Researcher: The site's most distinctive residue is a loop phenylalanine, set between an alanine and a glycine in a thioesterase domain-containing protein from Mycobacterium simiae.

The target sequence, possibly just one domain, is MGRLGTGEAMNDETDADGVKKFVEKCQVYFDDLDAFGMFYHGRYLALIDRAFFACVWRLGFTPGHEDLHQVVRETNLVFIEPIRQIGDVDVIFWASRVGRSSALFDFVVKSAAGEHVRGSRSVIKFDPATGRSKPWGEKIRAVFDPGSDDPKQ

The starting minibinder, 63 residues long, is MPWWAFNREPYELAKKVLRENLEKFQRQNSDGAERKRIKKLYKAKMKEAKRLYRMAEAVRRAQ

Modelled complex:
């Protein structure tokens, strides 16, 4: 059983550097295209949100899990090649830093046509009862934490 | 979208891409109401693409 791959959808994996990467298949709808036939750039944030929450739900976080009480502090995207085809795309993401109450997630959006967007999103966990930041729980660290040398908040 | 992204996607390419995606949608979906909605949306996007092209032509000729 040398090769079982068919060039189909990617799955979660650990890369050569030991970084655990997560893959979610998402849909590009006709509604997402602008007048130039390109995925409207402003919709990538929603696409990335859907991918993230689909992933954590797949990994067993309940919708009310306290680690899902988070806010986006900053998002950065680099547009490489427009998406011009409706249908399947893969959102690949990983945590490049997990601090005490913050995390930095990196993303890549790919399709059969190639790589479209790279970016990052920093988030902060908060306590809804107090409105203040709150430390990540063990489950989020076990799933995403890239290593012991992350800065803490 | 930055203005230079539009310089890499001429009006003819936009028309081709929108038509190809409409055809893909119609091949994959049988719901008549949704097919009608998407065709209406396609026509609106084509109209906007033409408007933007005409605007760009007018600017180019004024320079």

How do they fit together?

Modeller: All structures and binding effects here come from computation, with no measurement behind them. That phenylalanine is the target's Phe36, in a loop running from Leu33 to Met38. The site also includes helical Phe30 and Asp31, and another loop bearing Arg84, Gln85 and Ile86. The binder covers it with an N-terminal loop and two helices. Each trial mutates the template, meaning the best design so far.

Researcher: What happens with L18P, N21K and L52I together?

Modeller: Predicted affinity decreases sharply, and no reliable pose emerges. In the template's first helix, Leu18 rests on the target's Gly37, while Asn21 nestles among Phe30, Leu33, Gln85 and Ile86 and hydrogen-bonds to the backbone of Arg84 and Ile86. Leu52, in the second helix, meets the target's Phe36. Proline could disrupt the helix, and lysine cannot reproduce asparagine's compact amide, but the mutations aren't tested separately. We keep the starting design.

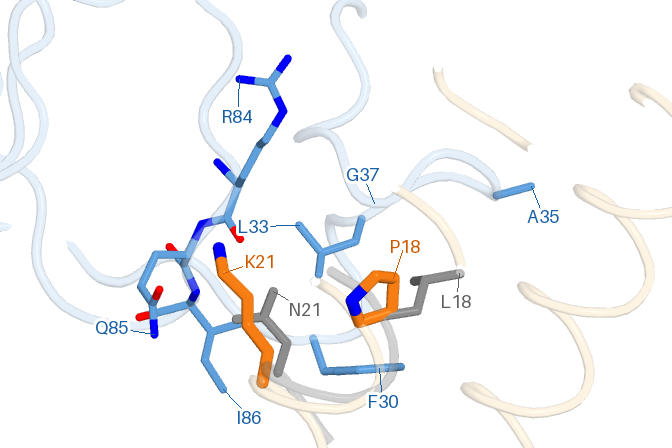
L18P and N21K, overlaid on the earlier pose near the target's Phe30, Leu33, Gly37, Arg84 and Ile86, with old side chains gray, new ones orange and target residues blue. These views use one predicted model apiece and draw its polar contacts as dashes; the text counts only contacts that most of the models share.

Researcher: And L13Y, R37A and E48V?

Modeller: That variant is expected to be a much weaker binder, and its placement is uncertain. Originally, the binder's Leu13 grazes the target's Arg84, its Arg37 forms a salt bridge with Asp31, and its Glu48 lies against Ala35. Alanine cannot make that bridge, which may contribute, though either of the other mutations could matter too. None is kept.

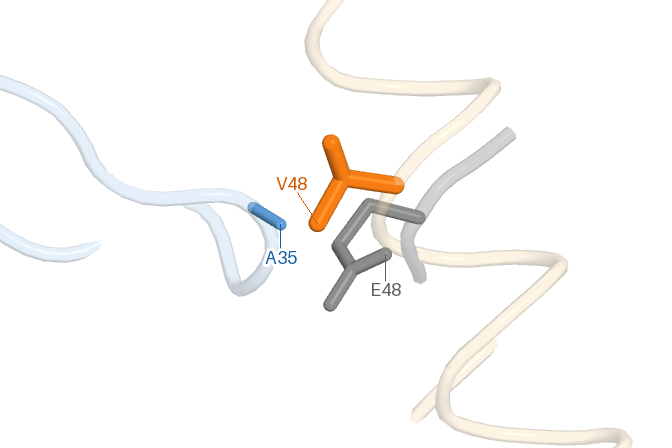
E48V beside the target's Ala35.

Researcher: How about K24I, I38Y and L41N?

Modeller: The combination is predicted to be damaging, so the template stays. The binder's Lys24 normally lies along the target's Ile86 and hydrogen-bonds to its backbone, which an isoleucine side chain cannot do. Ile38 and Leu41, in the second helix, cover the target's Phe30, with Leu41 also touching Asp31. Bulky tyrosine and polar asparagine may suit that ring poorly, but there is no dependable pose to check.

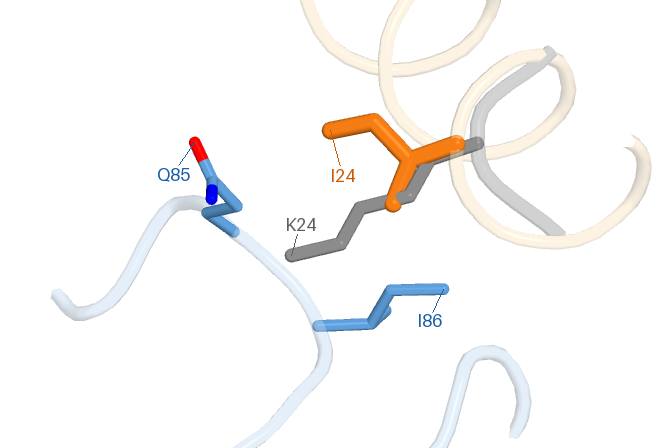
K24I near the target's Gln85 and Ile86.

Researcher: What does A14W do alone?

Modeller: It is predicted to be tolerated, with essentially no change. Alanine and tryptophan at this first-helix position both touch the target's Phe36, and the binder's Lys24 picks up contact with Gln85. There seems to be room for a large ring but no reward for it, and Ala14 stays.

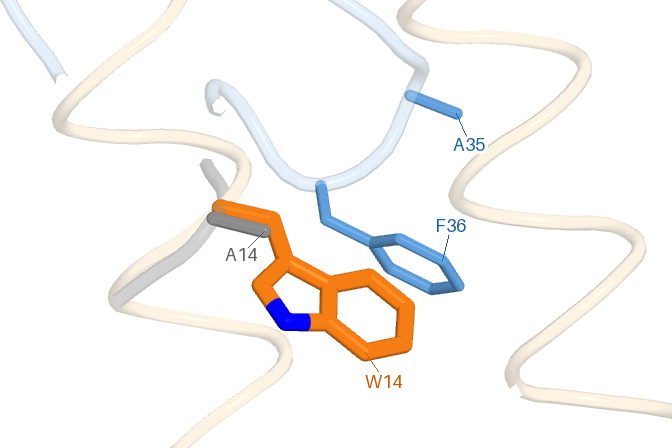
A14W next to the target's Ala35 and Phe36.

Researcher: What about L22F, A49S and Y53M?

Modeller: This design is predicted to bind more tightly, and it becomes the template. In the first helix, Leu22 only skims the target's Phe30, whereas Phe22 settles against it, ring to ring. In the second, Ser49 keeps alanine's contact with the target's Ala35 and adds a hydrogen bond to its backbone, a natural job for a small hydroxyl. Neither residue at binder position 53 touches the target consistently. Both new interactions plausibly help, though their shares are unknown.

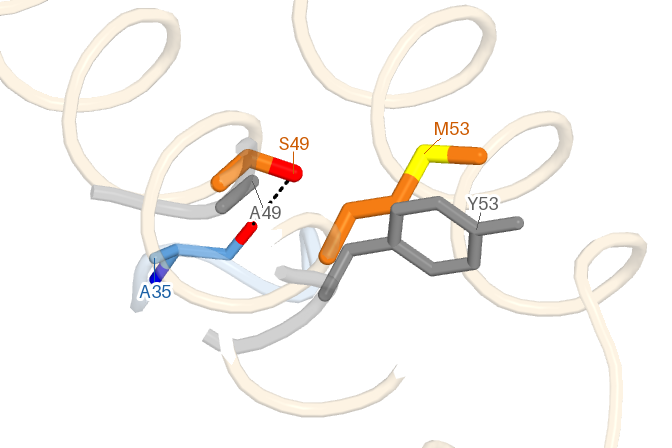
A49S and Y53M, shown with the target's Ala35.

Researcher: Does V59I make a difference?

Modeller: Predicted affinity is about unchanged. Near the end of the second helix, neither valine nor the slightly larger isoleucine has a lasting contact with the target. The template retains Val59.

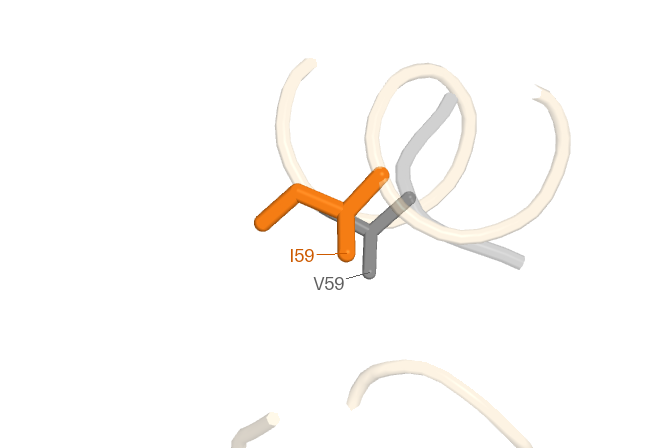
V59I, with no target residue close enough to draw.

Researcher: R37K keeps the positive charge. How does it fare?

Modeller: It is expected to be a weaker binder. The binder's Arg37 pairs with the target's Asp31, but Lys37 finds no stable partner. Arginine's longer reach and broad guanidinium group probably make the bridge possible where charge alone does not. Arg37 stays.

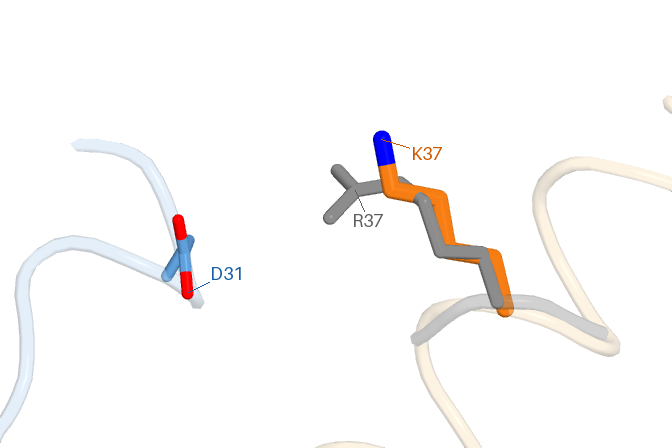
R37K and the target's Asp31.

Researcher: And W4E, in the binder's N-terminal loop?

Modeller: The mutation is predicted to be neutral. Trp4 leans on the target's Phe36 in the template, and glutamate gives up that contact, which therefore seems dispensable. With nothing gained, we keep tryptophan.

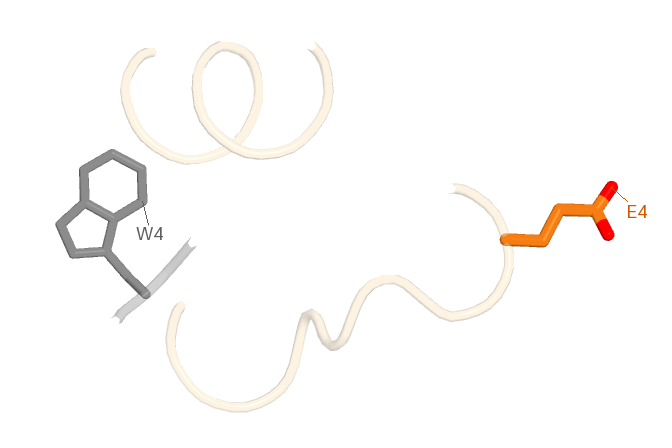
W4E, with the old binder overlaid on the new pose and no target residue near enough to show.

Researcher: What about its neighbour, with W3L?

Modeller: Predicted affinity increases, and Leu3 joins the template. Neither side chain holds a contact with the target. However, the binder's Met1 now reaches the target's Phe36 and Met38, and its Phe6 regains the contact with Phe36 seen in the starting design. The smaller residue may let the loop settle over this hydrophobic patch.

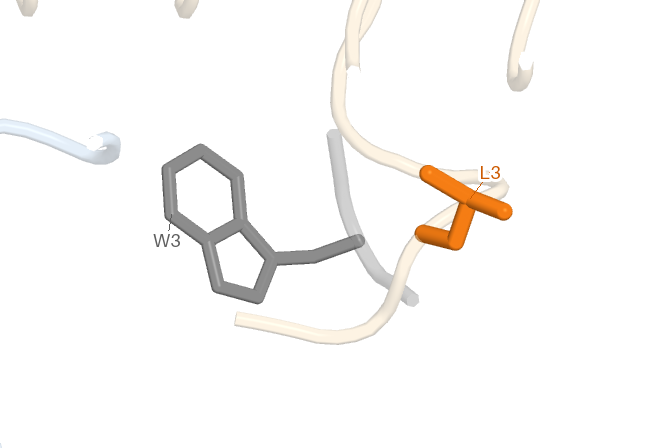
W3L, with the old binder superimposed on the new pose and no target residue within drawing range.

Researcher: Suppose we combine L3W, F6M and K24E?

Modeller: That is predicted to be severely damaging, and none of it carries forward. The restored Trp3 still makes no steady contact, Met6 loses phenylalanine's hold on the target's Phe36, and Met1 leaves Phe36 and Met38. The binder's Tyr11 moves onto Phe36, apparently without compensating. Glu24 still touches the target's Ile86 but lacks lysine's backbone hydrogen bond, as a carboxylate has no hydrogen to donate. Losses in both regions probably add up.

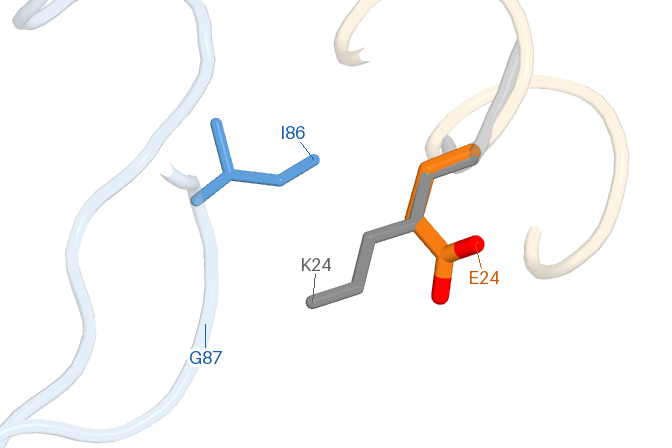
K24E beside the target's Ile86 and Gly87.

Researcher: What comes of F25I, K45F and E48F?

Modeller: The variant is predicted to bind far more weakly, with no trustworthy pose. In the template, which we keep, Phe25 brushes the target's Ile86 and Glu48 touches Ala35. Lys45 stretches across the target's Phe30 and Leu33 and hydrogen-bonds to the Leu33 backbone. Phenylalanine cannot supply that bond, and the new rings might crowd the target loop, but no single cause is established.

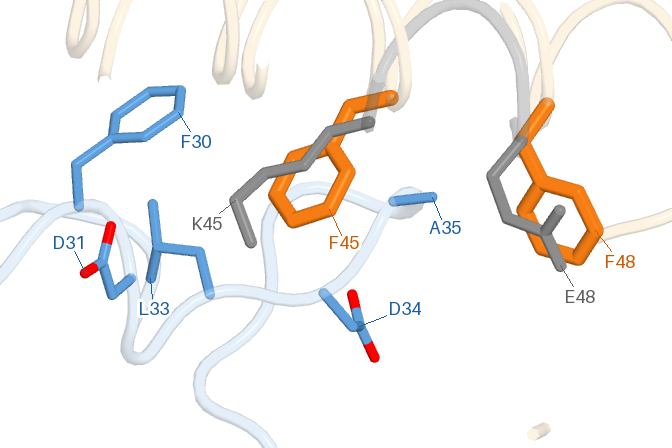
K45F and E48F near the target's Phe30, Asp31, Leu33, Asp34 and Ala35.

Researcher: And V17A, in the first helix?

Modeller: Predicted affinity decreases. Val17 touches both Gly37 and Arg84, spanning the two target loops, while alanine reaches only Gly37. The binder's Met1 also slips off Met38. Valine's branches seem to fill space that a methyl group leaves empty, so it stays.

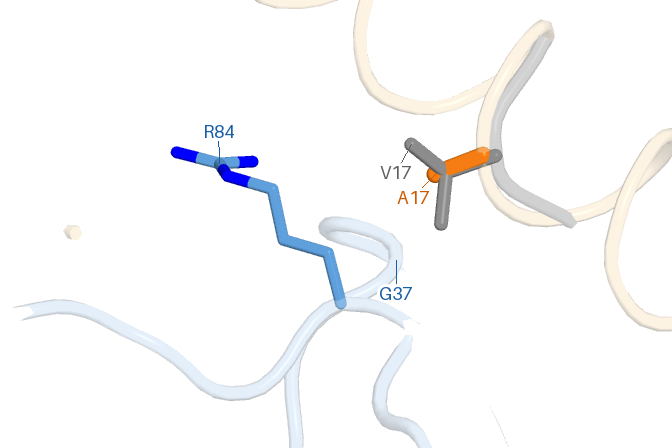
V17A with the target's Gly37 and Arg84.

Researcher: How does M46I turn out?

Modeller: It is expected to be a weaker binder, so Met46 remains. Neither residue has a steady target contact at this second-helix position, yet the binder's Met1, Phe6 and Leu18 lose their respective contacts with Met38, Phe36 and Leu33. Perhaps branched isoleucine alters how the helices fit together, though the contacts don't reveal a mechanism.

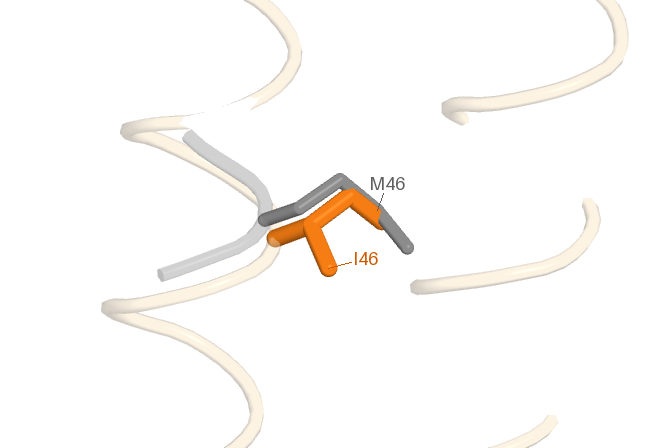
M46I, with no target residue near enough to appear.

Researcher: What is the effect of P10E?

Modeller: It is predicted to be advantageous, and Glu10 enters the template. Pro10, early in the first helix, has no persistent target contact, while glutamate just reaches the target's Arg84. Opposite charges may attract, or removing proline may relax the backbone. No salt bridge appears, and so light a contact leaves the reason open.

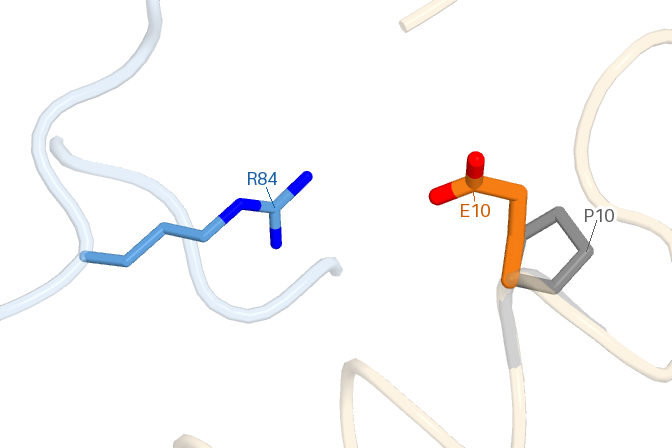
P10E and the target's Arg84.

Researcher: And the swap between isomers, I38L?

Modeller: The variant is predicted to bind more weakly, and Ile38 stays. Both side chains sit on the target's Phe30. The binder's Leu18 gains contact with Phe30, its Phe25 moves onto Ile86, and its Glu34 no longer sits near the like-charged Asp31. Those changes look helpful, so the contacts don't explain the outcome. Isoleucine's shape may simply fit better.

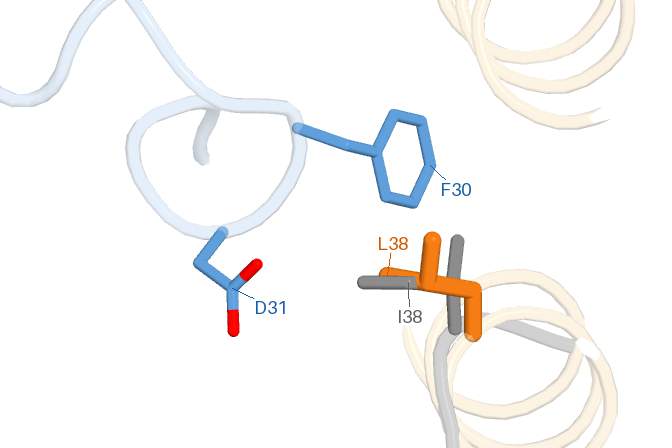
I38L beside the target's Phe30 and Asp31.

Researcher: What about F25L, in the first helix?

Modeller: Predicted affinity decreases, so Phe25 is retained. Phenylalanine makes only glancing contact with the target's Ile86, whereas leucine presses against Ile86 and Phe30, and the binder's Leu18 also reaches Phe30. But Asn21 loses contact with Gln85, and Lys24 loses Ile86 entirely, hydrogen bond included. The extra hydrophobic contact appears to cost more valuable interactions nearby.

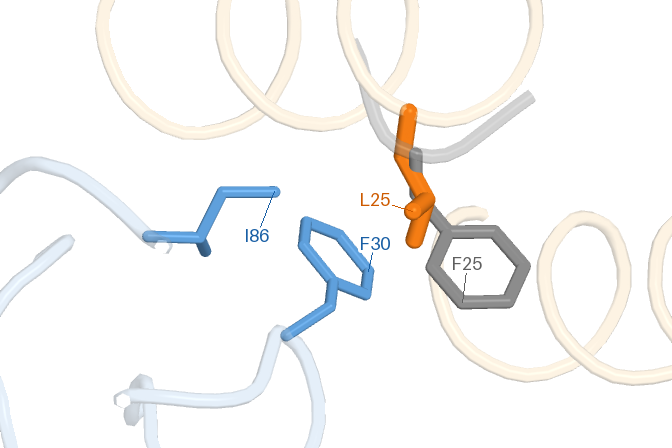
F25L near the target's Phe30 and Ile86.

Researcher: Which design comes out best overall?

Modeller: The one carrying W3L, P10E, L22F, A49S and Y53M. It is expected to be a much stronger binder than the starting design, and its interface is modelled with confidence.

Its sequence is MPLWAFNREEYELAKKVLRENFEKFQRQNSDGAERKRIKKLYKAKMKESKRLMRMAEAVRRAQ

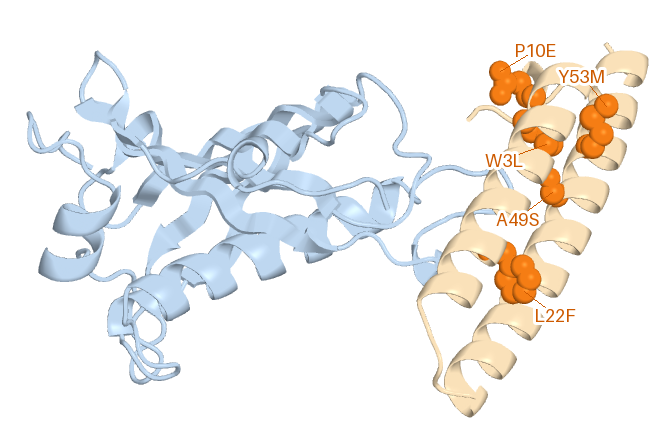
The whole final complex, with the target pale blue, the binder pale orange and side chains that differ from the start as orange spheres.

Researcher: So what does this target want from a binder?

Modeller: The predictions favor hydrophobic cover for both of the site's phenylalanines. The target's Phe30 is enclosed by the binder's Phe22, Ile38, Leu41 and Tyr42, and its Phe36 by Met1, Phe6, Ala14 and Leu52. Leucine is preferred to tryptophan at binder position 3, Val17 has the bulk to span Gly37 and Arg84, and Leu18 lies on Leu33 and Gly37.

They also favor side chains that hydrogen-bond to the target's loop backbone: Asn21's amide to Arg84 and Ile86, the amines of Lys24 and Lys45 to Ile86 and Leu33 respectively, and Ser49's hydroxyl to Ala35. Evidence for these comes mostly from grouped mutations. Single mutations support arginine at binder position 37, opposite Asp31, and glutamate at position 10, near Arg84.

The predictions argue against giving up those hydrogen bonds, shrinking Val17 or assuming a conservative swap is harmless, since R37K, I38L, M46I and F25L all lower predicted affinity. They favor added hydrophobic contact that leaves the neighbouring polar interactions in place.